Q: The target is a response regulator from an unclassified Novosphingobium: MLVVEDSILVAMAIEDALIDRGMDVAVATTLTAATSLVAQRAPRAALLDLQLPDGNTLDLARQLYDQGCAVAFSSAFDAEAVPPSHAFAAQFQKPASPDLLCDWVVASLTKV

The starting binder is a nanobody, numbered sequentially along its chain: EVQLVESGGGLVQAGGSLRLSCVASGIIIELDNLAWYRQPPGNERDWVATIFLDNKQYADSVKGRFTVSRDNAKNTLYLQMNSLEPEDTATYYCWDQFDQIWGQGTLVTVSS

Backbone model:
Amino acid sequence: MLVVEDSILVAMAIEDALIDRGMDVAVATTLTAATSLVAQRAPRAALLDLQLPDGNTLDLARQLYDQGCAVAFSSAFDAEAVPPSHAFAAQFQKPASPDLLCDWVVASLTKV
Amino acid sequence: EVQLVESGGGLVQAGGSLRLSCVASGIIIELDNLAWYRQPPGNERDWVATIFLDNKQYADSVKGRFTVSRDNAKNTLYLQMNSLEPEDTATYYCWDQFDQIWGQGTLVTVSS
């Protein structure tokens, strides 16, 4: 499970909730760090901040989706910043509750 | 097994309306990111609408005419198409993010 969030306090809250659900969590606060983590190990689910200090996560989201990863964006606005080519990703408005995000992760990984 | 099955397509005159249904089995759609796409004859598959939780998004070409909705109790995704035009002629597909699968498609033909 990958969490990409530029706010370390928000990322730690999400990470703590996911660890409490028994997830193995990797956290990145920049696009460069996230790209390195994905290159080392492909996650099965990812929660991505749409904008980071060093770029947006649009290309990373496409890469993850193409690898079979469940992808969700978190943004301060609704769908304005996400192009139609990325309609494959769920979109959460900030702030999203950690419980809702965890429910989404569990649902995305629970396949019949 | 996971399946998406579209229905409700047919022949309709310009200005008419149709409602498409997509019944999901083997998955629970409530937290899934769900979409309608369409493939006009001889063209690539185009995004039409997406629904995630209470959020709905539409392609500019259908905004104001089409409405996406879902019924979680029936595990069914809907597309209400009003004020149909000949350029809406296409095979319509439903799609889900969690399993990244497509339905078989339902043909909509709009005659002048």

A: All structures here, and every gain, loss or tie, are estimates from computation rather than measurements.

Q: The first step is F98E + Q100E, in the binder's CDR3. F98 packs against target W104, A107 and S108, while Q100 rests on target Y65 and G68 and hydrogen-bonds to the Y65 backbone. What happens?

A: The variant is a far poorer predicted binder, with no reliable pose, so the starting design stays as the template. Burying new negative charges may be costly, though the two mutations cannot be judged separately.

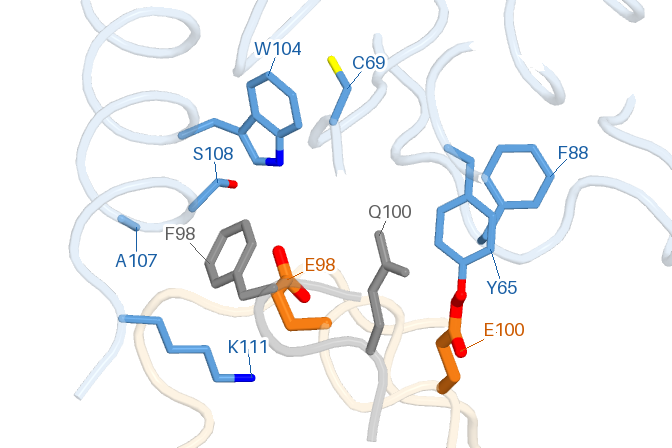
F98E + Q100E near target Y65, F88, W104 and A107, with old side chains gray, new ones orange and target residues blue. These views use one predicted model apiece and draw its polar contacts as dashes; only those that persist from model to model count as bonds in the text.

Q: What about G26Q + F52L + D99E? F52, in CDR2, lies against target A90, Q91, F92 and W104. G26 only grazes target V112, and D99 target K111.

A: The modelled interaction gets much weaker, and the binder has no dependable placement. I suspect the loss of the ring at 52, since the other two positions contribute little contact, but nothing here isolates it.

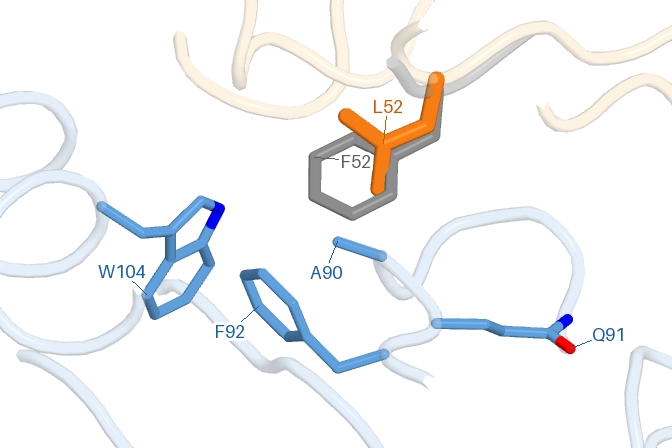
F52L overlaid on the template's pose, beside target A90, Q91, F92 and W104.

Q: N55, also in CDR2, just brushes target Q91. How does N55Y fare?

A: It comes out ahead in the prediction and becomes the template. Y55 packs against target F92 and L100 and hydrogen-bonds to the Q93 backbone, so the larger ring probably helps by reaching a hydrophobic patch. The pose also shifts: binder D32 gains a salt bridge to target K111, while binder L31 loses its packing on target D103 and A107.

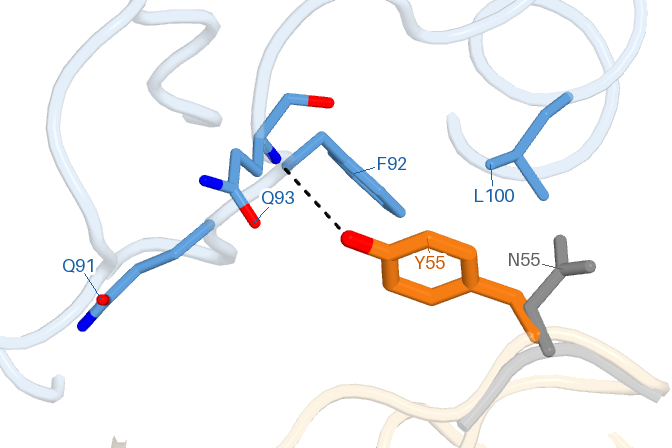
N55Y with the old binder overlaid on the new pose, near target Q91, F92, Q93 and L100.

Q: Next is D32Y + Y55W + A59S. D32 and Y55 make the contacts just described, and A59 sits against target E80.

A: This is computed to be strongly unfavorable, and no trustworthy pose emerges. It removes a salt bridge and alters two other contact points at once, so the cause is unresolved.

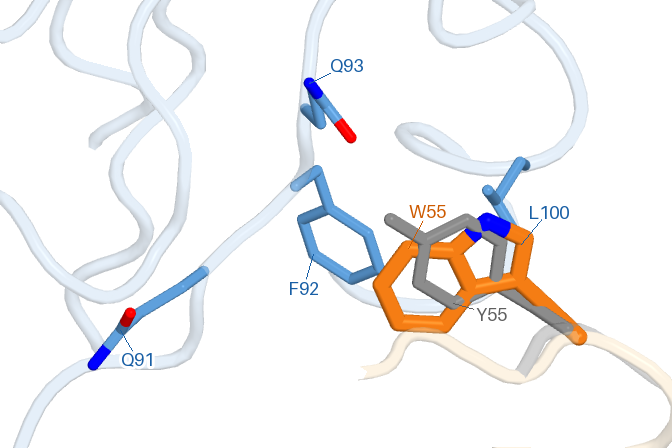
Y55W overlaid on the template's pose, near target Q91, F92, Q93 and L100.

Q: F52 now touches target F92, L100, D103, W104 and A107. What does F52G do?

A: It is predicted to be highly deleterious, leaving the binder without a convincing pose. Glycine removes the side chain and loosens the backbone, and the likely inference is that this phenylalanine anchors the binder on a largely hydrophobic surface.

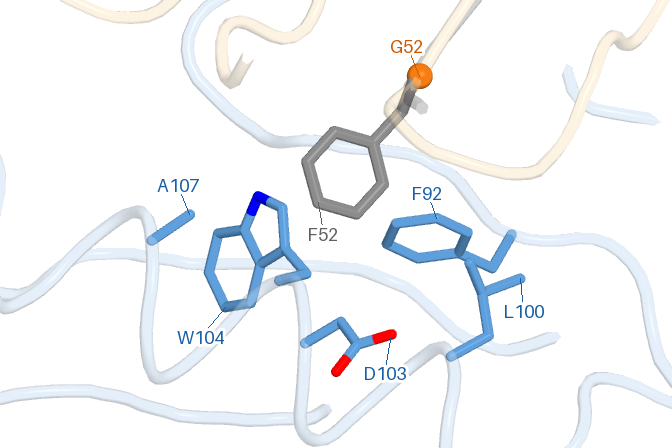
F52G overlaid on the template's pose, facing target F92, L100, D103, W104 and A107.

Q: And L31S + D32K + F52Y? In CDR1, L31 skims target A107 and D32 pairs with target K111, while F52 fills the same patch as before.

A: The variant falls far behind in the prediction. Y52 still packs on target F92, L100 and W104 and hydrogen-bonds to the D103 and W104 backbone, but S31 and K32 make no lasting contact. Binder W47, L53 and A59 also lose packing. Lysine may be repelled by target K111, or the hydroxyl may fit poorly.

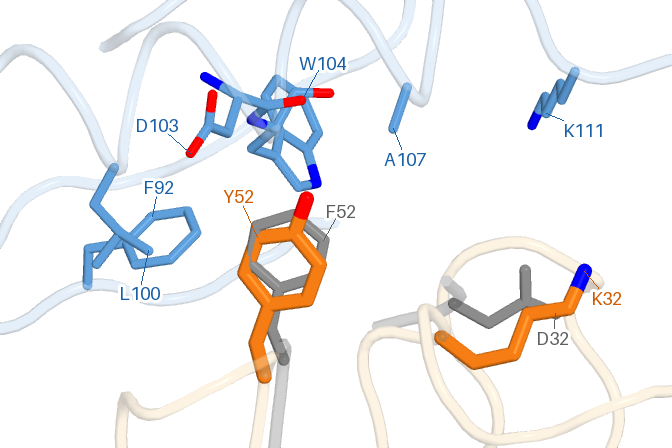
F52Y and D32K with target F92, L100, D103, W104, A107 and K111.

Q: Now N33Y + K56L + A59I. N33, in CDR1, lightly touches target A90, F92 and W104. In CDR2, K56 has no stable partner and A59 meets target E80.

A: This is a better predicted binder, and it takes over as the template. Y33 packs against target A90 and F92 and hydrogen-bonds to the Q91 backbone. Neither L56 nor I59 holds a contact, and binder W47 moves from target A79 and E80 to Q91. Tyrosine covering the target's strand is a plausible explanation, though the gain belongs to all three together.

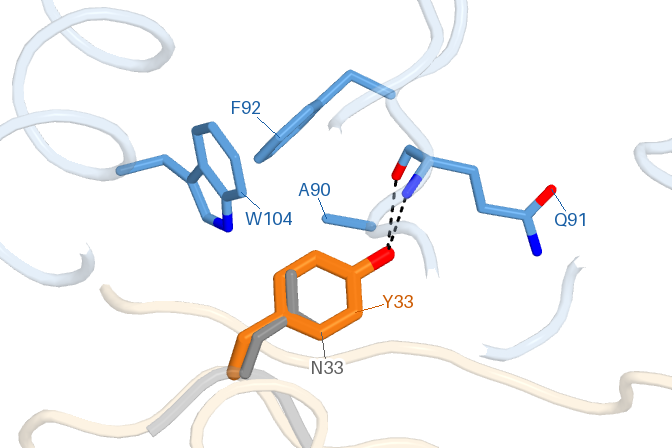
N33Y beside target A90, Q91, F92 and W104.

Q: What of F52I + F98H + Q100I? F52 occupies its usual patch, and F98 touches target W104, A107, S108 and K111. Q100 packs on target Y65 and F88, hydrogen-bonding to the Y65 side chain and F88 backbone.

A: The modelled interaction weakens sharply, with no credible pose. That fits a need for phenylalanine at 52, but either CDR3 mutation could contribute.

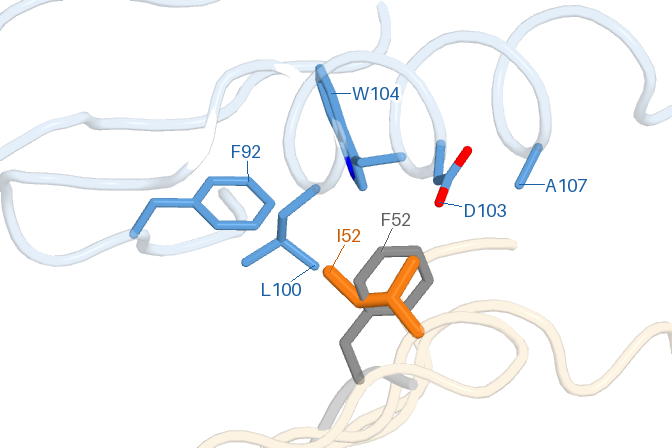
F52I with target F92, L100, D103, W104 and A107.

Q: The next step is Q97D + D99N, in CDR3. Q97 packs on target A89 and A90 and hydrogen-bonds to W104 and the F88 backbone. D99 forms a salt bridge with target K111.

A: The pair is computed to be very unfavorable, and the pose becomes uncertain. Aspartate is shorter than glutamine and cannot donate a side-chain hydrogen bond, while asparagine gives up the charge pairing. Either could matter.

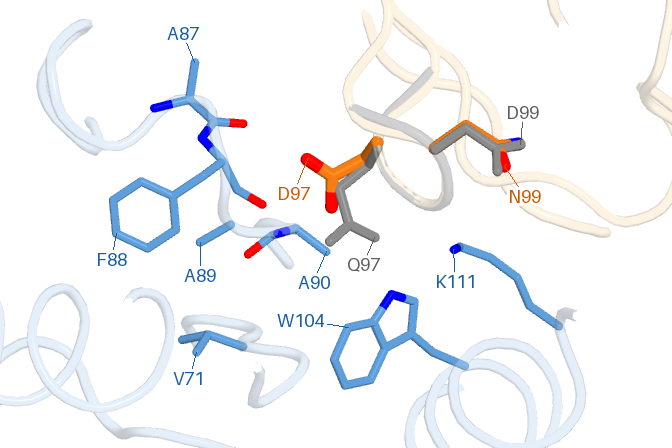
Q97D + D99N overlaid on the template's pose, near target F88, A89, A90, W104 and K111.

Q: How about Q97F alone, replacing that same glutamine between target F88 and W104?

A: It makes a much poorer predicted binder, again without a reliable placement. This site seems to need an amide of the right reach, and a bulky ring cannot supply its hydrogen bonds.

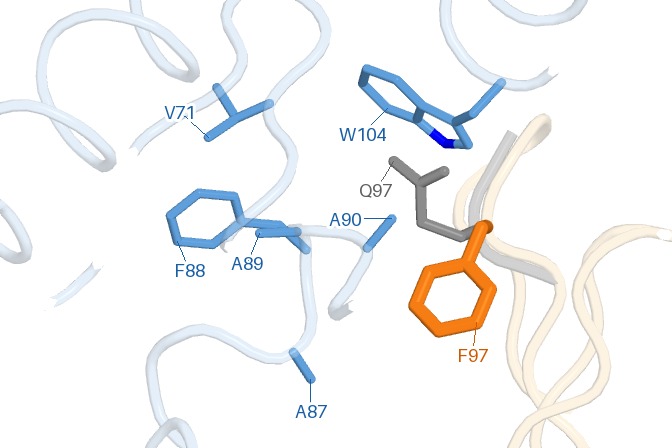
Q97F overlaid on the template's pose, near target F88, A89, A90 and W104.

Q: Consider T50I + Y55W, in CDR2. T50 has no consistent contact, and Y55 lies on target F92 and L100, bonded to the Q93 backbone.

A: The combination is predicted to be neutral, so the template keeps T50 and Y55. W55 retains the packing without the hydrogen bond, and I50 reaches target Q91. Another aromatic seems acceptable at 55, although I50 could be offsetting a loss.

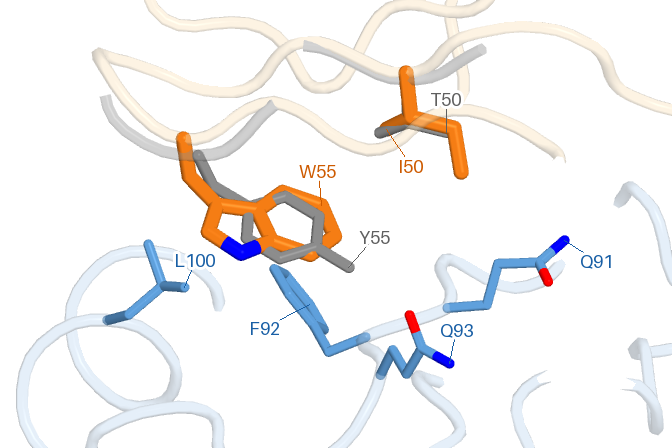
T50I + Y55W near target Q91, F92, Q93 and L100.

Q: Binder Q100 both packs against and hydrogen-bonds to target Y65 and F88. What follows from Q100L?

A: The prediction is essentially level, and glutamine stays. Leucine keeps the packing on both aromatic residues without either hydrogen bond, suggesting that those bonds are dispensable or that better nonpolar contact makes up for them.

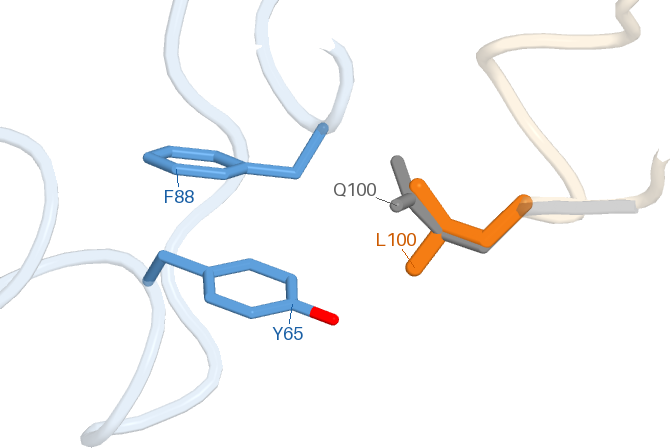
Q100L against target Y65 and F88.

Q: And Y55I, replacing the ring that meets target F92, L100 and the Q93 backbone?

A: That one comes out behind in the prediction. I55 touches only target L100, and binder Q57 switches its hydrogen bonding from the target's Q93 side chain to the Q91 and Q93 backbone. Tyrosine and tryptophan both reach target F92, so a large ring probably matters more than hydrophobicity alone.

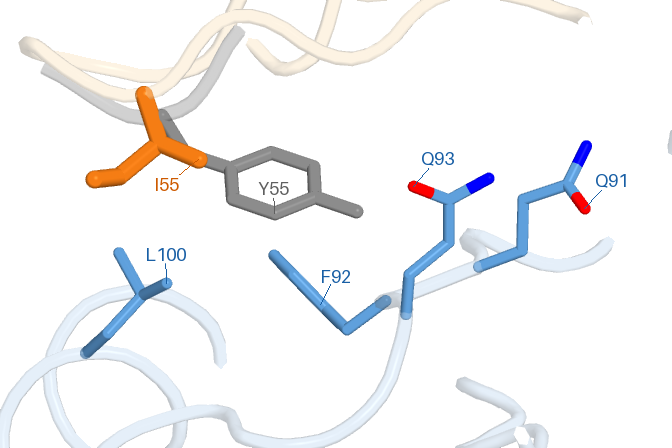
Y55I near target Q91, F92, Q93 and L100.

Q: Next comes L31R + F98L. L31 has no persistent contact at this point, and F98 rests on target W104, A107, S108 and K111.

A: The modelled interaction gets stronger, and both mutations enter the template. R31 only grazes target A107, and L98 keeps the old contacts except W104. Packing on target Q91 passes from binder W47 to Y33. These small differences do not explain the gain.

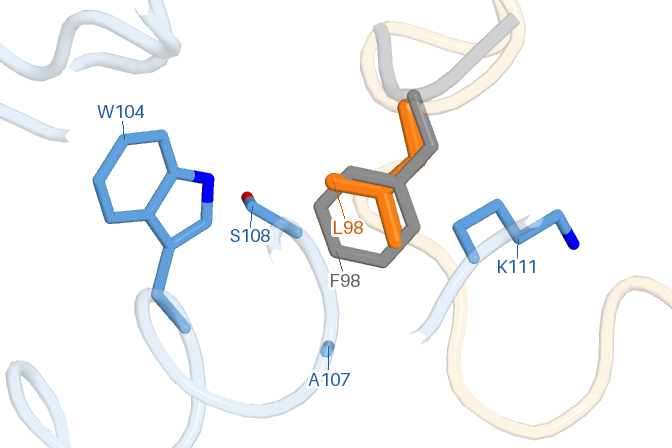
F98L with target W104, A107, S108 and K111.

Q: What about L53N + W95L? L53, in CDR2, packs on target D103. W95, in CDR3, lies against target A87 and hydrogen-bonds to its backbone.

A: The predicted effect is about nil, and the template is unchanged. Both new residues make only glancing contact with those partners, and binder Y33 loses its packing on target Q91. Positions 53 and 95 therefore seem to carry little of the load.

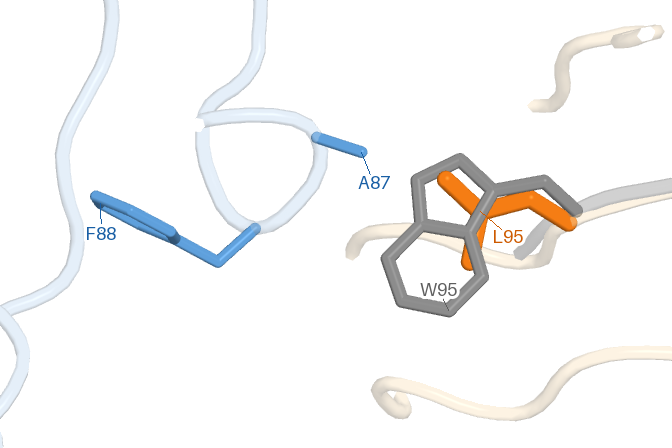
W95L near target A87 and F88.

Q: D32 still has its salt bridge to target K111. How does D32S do?

A: It is predicted to be neutral, and D32 is retained. Serine makes no sustained contact, while binder L98 trades packing on target K111 for a backbone hydrogen bond to it. The salt bridge appears dispensable, perhaps because binder D99 can pair with the same lysine.

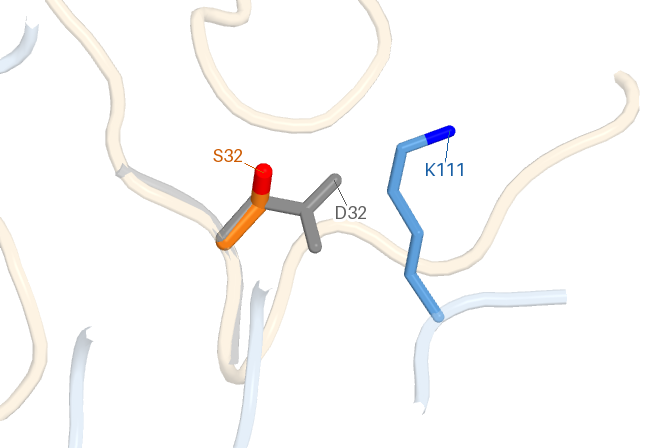
D32S beside target K111.

Q: L98 packs on target A107, S108 and K111. What if L98F restores the original residue?

A: The two tie in the prediction, near enough, so leucine remains. Phenylalanine regains contact with target W104 to no clear benefit. Either hydrophobic residue seems to serve, which hints that the earlier gain owes more to L31R, despite its minimal contact.

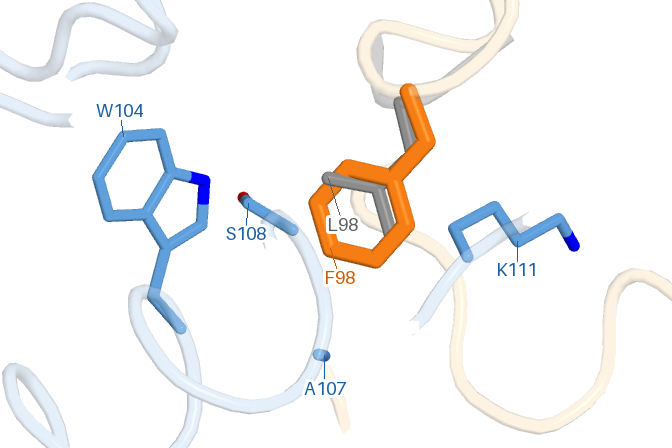
L98F against target W104, A107, S108 and K111.

Q: And L98K, at the same spot against target A107, S108 and K111?

A: Lysine is computed to be unfavorable. It only skims target A107, S108, T110 and K111, and binder W95 and Q97 lose their hydrogen bonds to the target's A87 and F88 backbone, though they find other contacts. A positive charge beside target K111 probably sits less well than a nonpolar side chain.

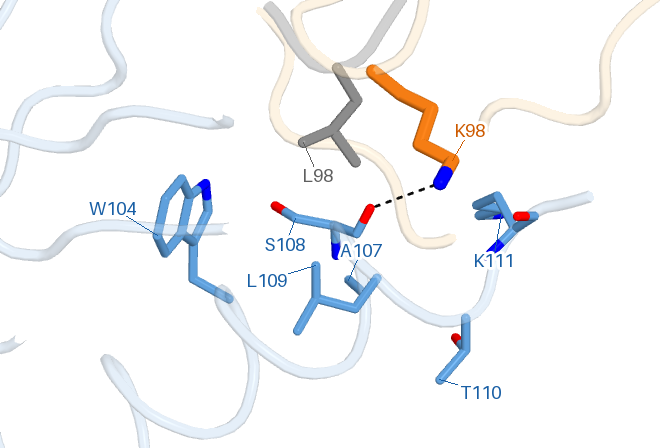
L98K near target W104, A107, S108, T110 and K111.

Q: Which design is best overall?

A: The template carrying L31R + N33Y + N55Y + K56L + A59I + F98L, which is a far better predicted binder than the start and has a confidently modelled interface. Its sequence is: EVQLVESGGGLVQAGGSLRLSCVASGIIIERDYLAWYRQPPGNERDWVATIFLDYLQYIDSVKGRFTVSRDNAKNTLYLQMNSLEPEDTATYYCWDQLDQIWGQGTLVTVSS

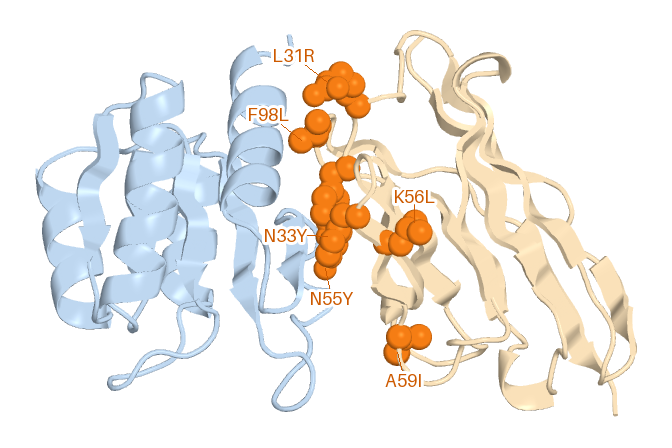
The whole final complex, with the target pale blue, the binder pale orange and side chains that differ from the start as orange spheres.

Q: What does this target want from a binder?

A: The predictions favor aromatic coverage of the target's A90 to Q93 strand and the neighboring helical residues L100 and W104. Binder F52 is central, and every variant replacing it falls far behind, although only glycine is tried alone. Position 55 favors a large ring that reaches both target F92 and L100. Y33 adds packing and a backbone hydrogen bond, though it arrives with two other mutations.

In CDR3, the predictions favor glutamine at 97, bonded to target W104 and the F88 backbone, and leucine or phenylalanine at 98, against target A107 and S108. Binder position 100 accepts glutamine or leucine on target Y65 and F88. R31 is worth keeping, though its role is unexplained, while D32, L53 and W95 appear replaceable.

The predictions argue against stripping the side chain from 52, swapping the ring at 55 for isoleucine, putting a bulky nonpolar residue at 97, or placing a charge, lysine most clearly, at 98.